Side-chain edits in a minibinder for flagellar FliJ

The target is the flagellar FliJ protein from Nitrincola.

Target sequence: MTKKKSDRLALVHDLAVKKREKADQYLAESRQRMTQAETQLQQLEGYLREYQEQFTQNGQQGFSSSQIVSHQAFISRLQHAVRQQYQTLYLARDQYEQVLKHWQHSYAQAKGLEKLHDKALDAEQVQRDKKEQQQIDERSQLTQRSGVFSSD

Starting binder sequence: SPITKEELERELESIRRNYPPEEARRMSKIARILYEVSHTPDEVLQAEKGELKGIRLNGGSASQ

The predicted pose of the binder on its target:
Amino acid sequence: MTKKKSDRLALVHDLAVKKREKADQYLAESRQRMTQAETQLQQLEGYLREYQEQFTQNGQQGFSSSQIVSHQAFISRLQHAVRQQYQTLYLARDQYEQVLKHWQHSYAQAKGLEKLHDKALDAEQVQRDKKEQQQIDERSQLTQRSGVFSSD
Amino acid sequence: SPITKEELERELESIRRNYPPEEARRMSKIARILYEVSHTPDEVLQAEKGELKGIRLNGGSASQ
């Protein structure tokens, strides 16, 4: 028994929709990671600026040797964290761009199969309508042959 | 590399010794943030490998 074209297209369309739905999840997750990385970087940059400015002010007012060393070590940790966070953001942006391309492909694939499935359904409906009209025409012709003793 | 808990504790002690209480509390909060940030490698490792929960990310072919 041969499956109809619309039945075969429905199957592959359904698989493509499931793939696109999974891609939706991946896109949302990658966007969230990118946004979180951006927010974290802004926070760390703010701390770094704050403590660099504080060091300049305290240097003018005189730090103890111990405070100079401690403050410089703290600023150094902030600088390192900012550099690492730039790398994290760069990778998160690159991942978001790659996931977006995958999402776009999955969306286009599902949409294309939706159109092909709709076309097959329409063509099959046209064929059903033609067969039904042929059956109506045949009945009318048979009624004319065998049952046209109407009134006369 | 991640900041160890011992490194964090030494930093917190140094902050308490060298700064007034109000400033020490703020710097300690930030030191704990840096500790937590140093322990988020999974997202970066997944991005560098081009894998994200079952997606094969072919970054090598798209690197141009």

Every structure and effect described here comes from computational prediction, not from measurement.

1. The binder's Arg26 forms a salt bridge with target Glu50, and its Ile33 rests on target Tyr47. What do R26L and I33L do to the predicted strength of the complex? They strengthen it. In a shifted pose, Leu26 meets target Tyr47, Glu50 and Tyr51, while Leu33 meets target Gln43, Leu44 and Tyr47. Nonpolar cover for these tyrosines may outweigh the lost salt bridge and the hydrogen bonds given up by the binder's first helix. This mutant becomes the parent sequence.

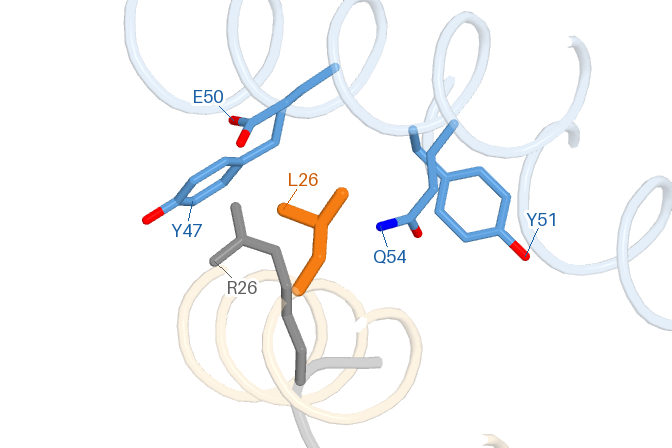
R26L, with the old side chain gray, the new one orange, and target Tyr47, Glu50, Tyr51 and Gln54 blue. Each close-up shows one of several predicted models, with close polar atoms joined by dashes; some don't hold up in repeat predictions, and the text doesn't count them.

2. Binder Ile3 grazes target Arg77, while binder Ile30 nestles among target Tyr47, Tyr51, Phe74 and Leu78. Would I3F and I30V leave binding unaffected? No, predicted binding drops sharply. The pose shifts and Val30 loses target Tyr51, while Phe3 stays peripheral. An underfilled hydrophobic patch is the likelier cause, though the edits are not separated.

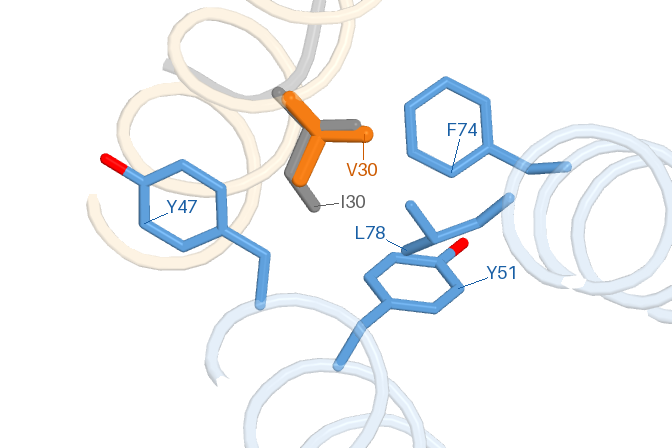
I30V among target Tyr47, Tyr51, Phe74 and Leu78.

3. Binder Leu45 touches target Thr88, and binder Ile55 lies against target Tyr26 and His102. Do L45I and I55F weaken the interaction? No, the modelled interaction is essentially unaffected. The binder repositions, with Ile45 skimming target Gln95 and Phe55 meeting target Tyr26, Gln95 and Val99, perhaps an even trade of surfaces.

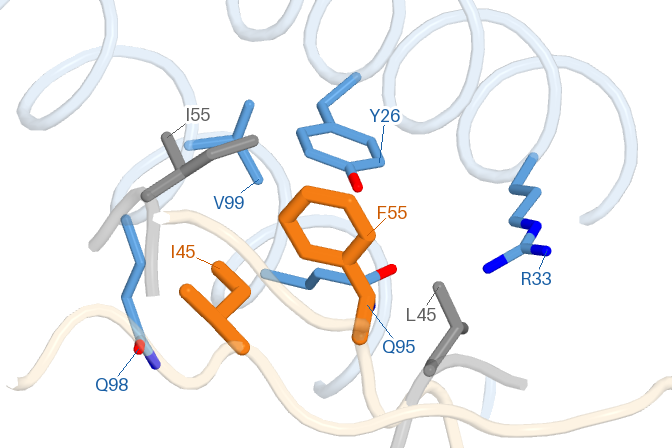
I55F and L45I near target Tyr26, Gln95 and Val99, with the old binder overlaid on the new pose.

4. Binder Met27 leans on target Tyr51 and Phe74, and binder Leu34 brushes target Leu44, Arg77, Leu78 and Ala81. Is the mutant with M27I and L34D tighter or looser than the parent sequence? Far looser by prediction, with no reliable bound arrangement. Aspartate may bring charge into largely nonpolar surroundings, and both new residues favor a helix less than those they replace.

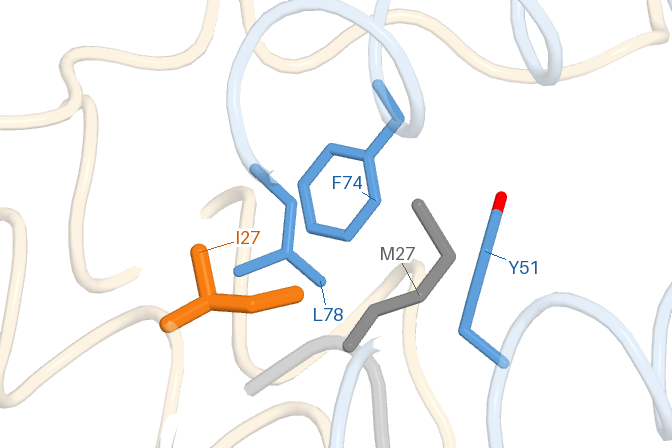
M27I overlaid on the parent's pose, beside target Tyr51, Phe74 and Leu78.

5. Binder Met27 contacts target Tyr51 and Phe74, whereas binder Pro41 has no lasting partner. What do M27L and P41N do to the computed strength of the complex? They strengthen it. Leu27 keeps both aromatic neighbors, Asn41 hydrogen-bonds to target Thr88, and binder Val37 gains target Leu44 and Gln85. Removing a mid-helix proline may let the helix settle better, although either edit could contribute. Both are carried into the parent sequence.

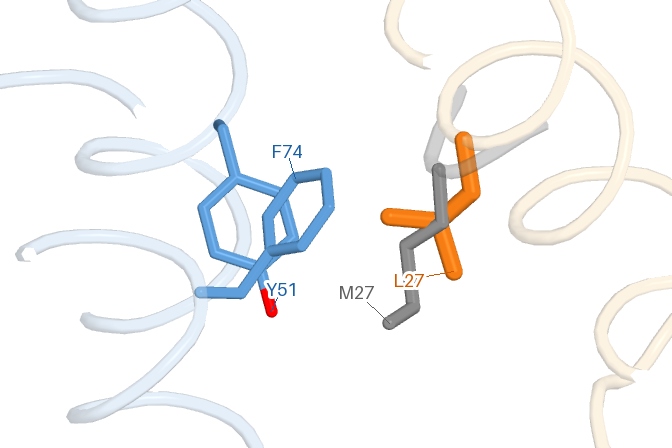
M27L against target Tyr51 and Phe74.

6. Binder Leu34 now rests against target Arg77, and binder Glu48 hydrogen-bonds to target Gln95. Is it true that L34Q and E48A would leave binding unaffected? No, predicted binding falls steeply, and the binder cannot be placed with confidence. Glutamine may be too polar for the leucine's site, and alanine's side chain cannot hydrogen-bond.

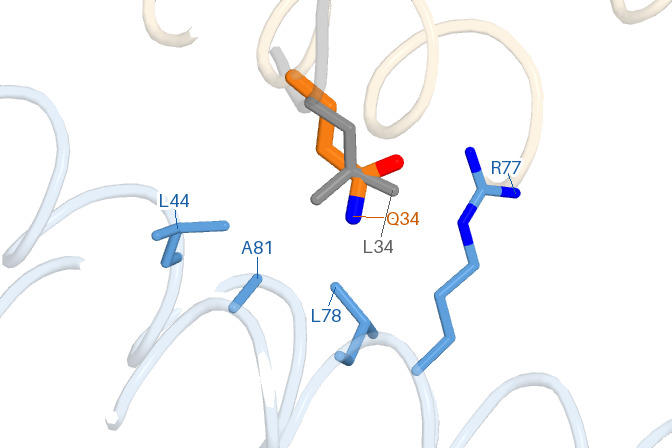
L34Q overlaid on the parent's pose, near target Leu44, Arg77, Leu78 and Ala81.

7. Binder Leu26 covers target Tyr47, Glu50 and Tyr51, while binder Glu48 bonds to target Gln95. Do L26H and E48K weaken the interaction? Yes, the predicted interaction weakens. His26 loses target Tyr51, and Lys48 only grazes target Gln95. Poorer nonpolar cover, the missing hydrogen bond or both could be responsible.

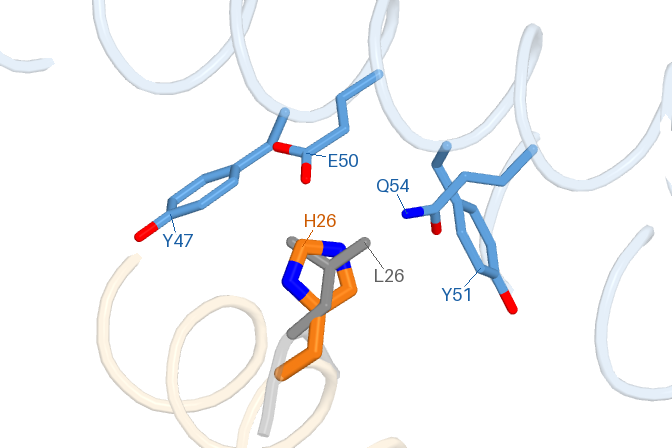
L26H beside target Tyr47, Glu50, Tyr51 and Gln54.

8. Binder Leu34 touches target Arg77, and binder Glu51 lies on target Tyr26, salt-bridged to target Arg33. Do L34W and E51I make a tighter or a looser binder? A looser one, as modelled. Trp34 spreads over target Phe74, Arg77, Leu78 and Ala81, but binder Glu11 loses its salt bridge to that arginine. Ile51 meets target Gln95 and cannot pair with a charge. The added bulk apparently fails to repay the lost bridges.

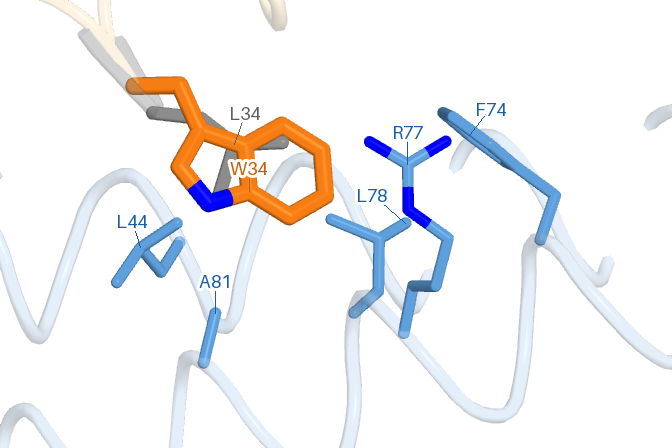
L34W among target Leu44, Phe74, Arg77, Leu78 and Ala81.

9. Binder Glu11 pairs with target Arg77, and binder Leu33 sits against target Gln40, Gln43, Leu44 and Tyr47. What do E11Q and L33P do to the strength of the complex? They are predicted to weaken it greatly, leaving no dependable pose. Proline lacks the backbone hydrogen-bond donor a helix needs and probably distorts the binding helix. Losing the glutamate's charge may add to the damage.

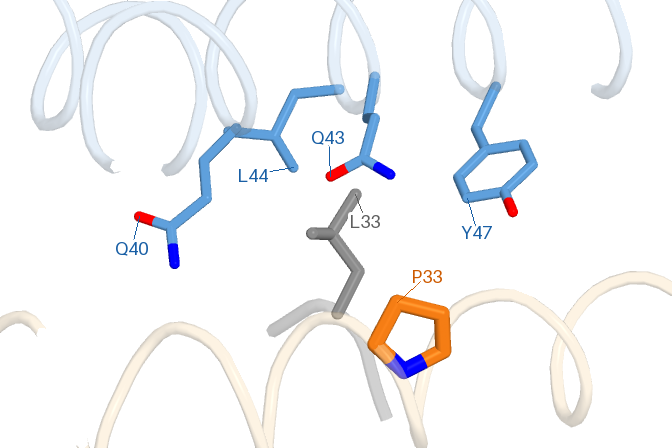
L33P overlaid on the parent's pose, beside target Gln40, Gln43, Leu44 and Tyr47.

10. Binder Leu27 contacts target Tyr51 and Phe74, and binder Lys29 lies along target Tyr47. Would L27F and K29E leave binding unaffected? Yes, computed binding is essentially unchanged. Phe27 keeps the same partners, and Glu29 adds a hydrogen bond to target Tyr47, which may gain little over bonding to water.

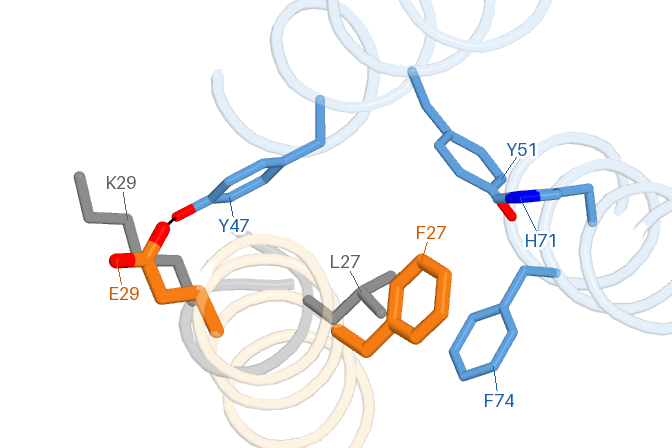
L27F and K29E with target Tyr47, Tyr51, His71 and Phe74.

11. Binder Ile3 only skims target Arg77, as binder Glu43 does target Arg33 and Gln36. Do I3F and E43D weaken the interaction? No, it is predicted to stay about the same. Phe3 and Asp43 remain marginal contacts. Tolerance of I3F here points to I30V as the costly edit in mutant 2.

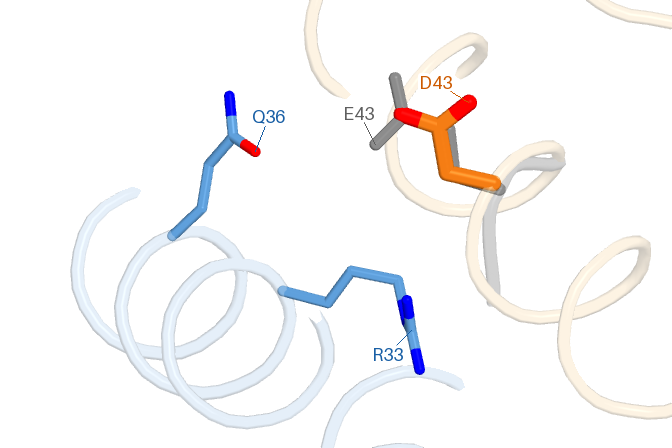
E43D near target Arg33 and Gln36.

12. Binder Leu45 brushes target Leu91, while binder Glu51 touches target Tyr26 and pairs with target Arg33, close to the like charge of target Glu29. Is the mutant with L45F and E51Q tighter or looser? Neither, as predicted affinity roughly matches the parent sequence. Phe45 finds no stable partner, and Gln51 hydrogen-bonds to target Glu29 and Arg33. Relief from repulsion may offset the lost salt bridge.

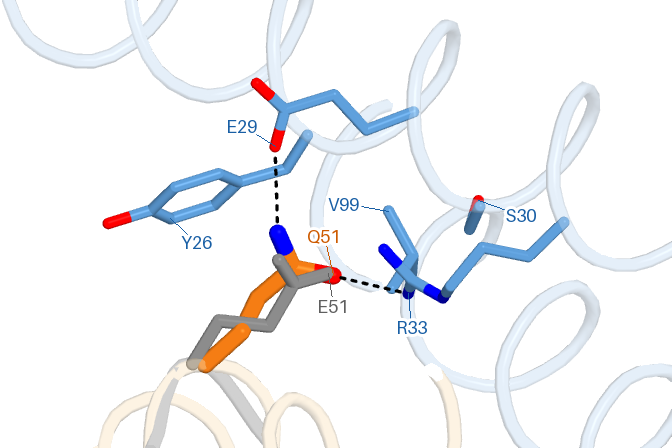
E51Q beside target Tyr26, Glu29 and Arg33.

13. Binder Lys29 rests on target Tyr47, and binder Glu36 just reaches target Gln40. What do K29E and E36F do to the modelled strength of the complex? Nothing notable. Glu29 again hydrogen-bonds to the tyrosine, while Phe36 hardly engages the target, so its ring probably buries little surface.

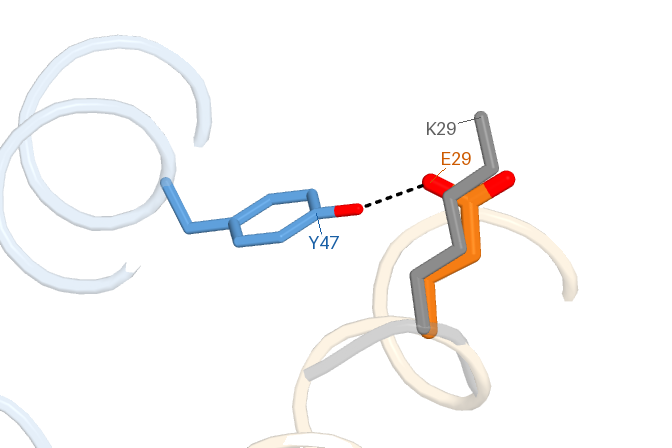
K29E beside target Tyr47.

14. Binder Leu26 meets target Tyr47, Glu50 and Tyr51, and binder Leu33 meets target Gln40, Gln43, Leu44 and Tyr47. Is it true that L26F and L33E would leave binding unaffected? Yes, expected binding scarcely moves. Phe26 trades target Tyr47 for Gln54, and Glu33 loses only target Gln40. Glutamate's carbon stem may stand in for leucine.

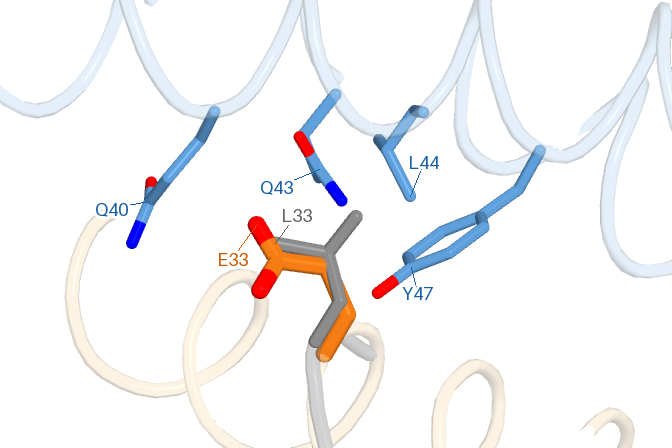
L33E against target Gln40, Gln43, Leu44 and Tyr47.

15. Consider the same binder leucines, which flank target Tyr47. Do L26F and L33A weaken the interaction? No, the computed interaction is essentially unaffected. Ala33 keeps only target Tyr47, while Phe26 contacts target Glu50, Tyr51 and Phe55. Binder position 33 seems to need little bulk, unless the new phenylalanine compensates.

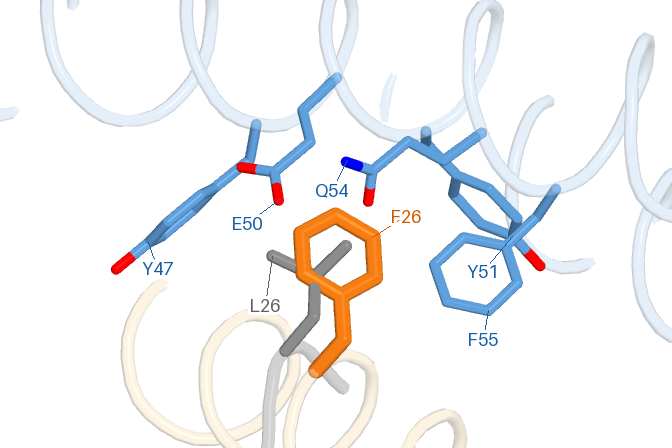
L26F with target Tyr47, Glu50, Tyr51, Gln54 and Phe55.

16. Binder Leu33 contacts target Gln40, Gln43, Leu44 and Tyr47, while binder Thr40 touches target Ala37 and hydrogen-bonds to target Gln40. Do L33W and T40H give a tighter or a looser binder? Looser, by prediction. Trp33 keeps the leucine's partners, and His40 adds target Gln36 and a hydrogen bond to the backbone of target Arg33, replacing the earlier bond. These contacts do not explain the decline.

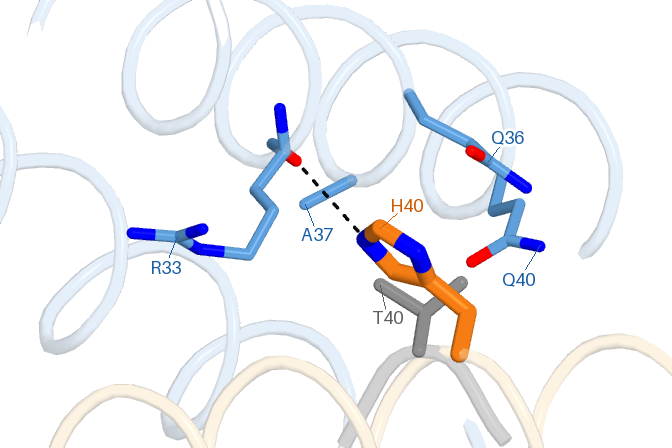
T40H beside target Arg33, Gln36, Ala37 and Gln40.

17. Binder Ile30 sits among target Tyr47, Phe74 and Leu78, and binder Glu51 engages target Tyr26 and Arg33. What do I30Y and E51V do to the predicted strength of the complex? Nothing notable. Tyr30 meets target Tyr47, Tyr51 and Phe74 and hydrogen-bonds to target Glu50, while Val51 retains only target Tyr26. The aromatic patch seems to have room for a ring, although gains and losses could be cancelling.

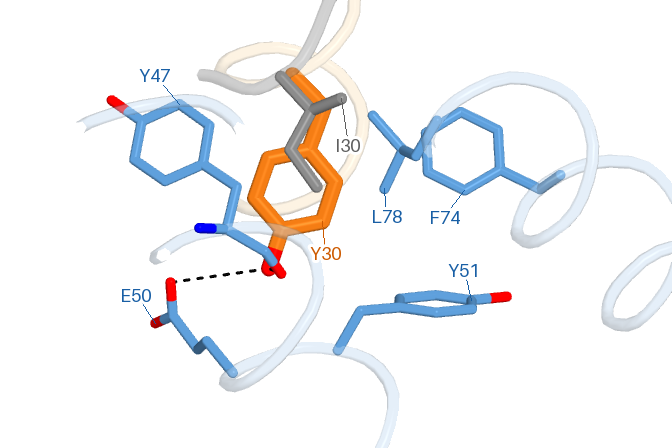
I30Y among target Tyr47, Glu50, Tyr51, Phe74 and Leu78.

18. Binder Lys29 and Ile30 both touch target Tyr47, and the isoleucine also reaches target Phe74 and Leu78. Would K29F and I30V leave binding unaffected? No, modelled binding drops a long way. In an altered pose, Phe29 merely brushes the tyrosine and Val30 holds only target Leu78. As in mutant 2, valine appears too short to span the patch.

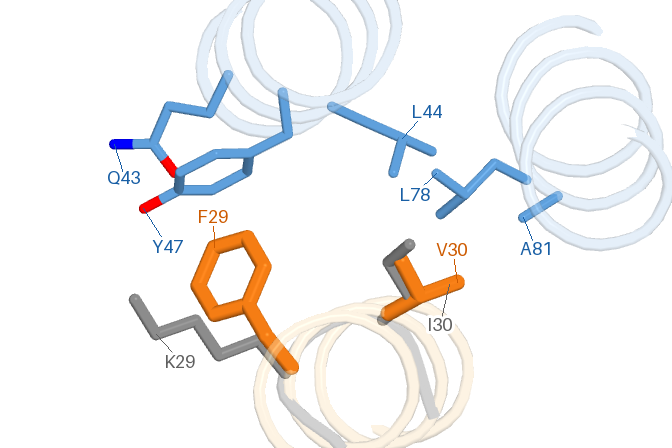
I30V and K29F near target Leu44, Tyr47 and Leu78, with the old binder overlaid on the new pose.

19. Binder Asn41 hydrogen-bonds to target Thr88, and binder Val44 fits against target Arg33, Thr88, Leu91 and Ala92. Do N41R and V44I weaken the interaction? No, the predicted interaction holds about level. Arg41 lies along target Gln84 and Thr88, and Ile44 keeps most of the valine's partners. The asparagine's hydrogen bond therefore looks replaceable.

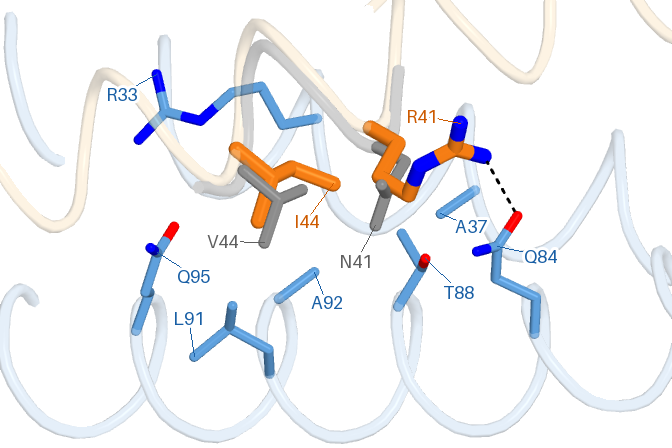
V44I and N41R with target Arg33, Gln84, Thr88, Leu91 and Ala92.

The best design overall is mutant 5, which carries R26L, M27L, I33L and P41N and is predicted to bind far better than the start.

Its sequence: SPITKEELERELESIRRNYPPEEARLLSKIARLLYEVSHTNDEVLQAEKGELKGIRLNGGSASQ

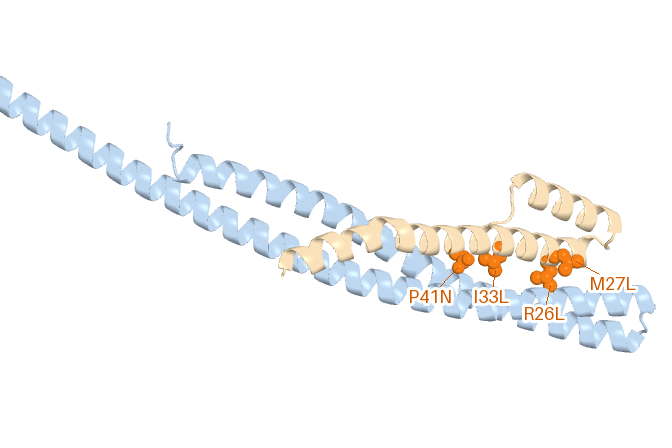
The final complex, with the target pale blue, the binder pale orange, and side chains that differ from the start as orange spheres.

So what does this target want from a binder? The predictions favor a long helix that presents nonpolar side chains to target Tyr47, Tyr51, Phe74 and Leu78. Leucine or phenylalanine suits binder positions 26 and 27, isoleucine or tyrosine suits position 30, and leucine suits position 34, beside the salt bridge from binder Glu11 to target Arg77. Farther along, binder Val37, Val44, Leu52 and Ile55 extend the nonpolar contact, while binder Thr40, Asn41 and Glu48 supply hydrogen bonds. Binder positions 3, 36, 43 and 45 appear permissive, position 41 accepts arginine, and position 33 accepts alanine or glutamate, at least alongside L26F.

The predictions disfavor proline within the binding helix, valine at binder position 30, and a polar or very bulky residue at 34. They also go against mutants that put arginine or histidine at 26, replace binder Glu48, or enlarge 33 and 40 together. Because the edits come in pairs, these preferences remain inferences, but they suggest that a well-fitted hydrophobic face on an unbroken helix matters more than extra contacts.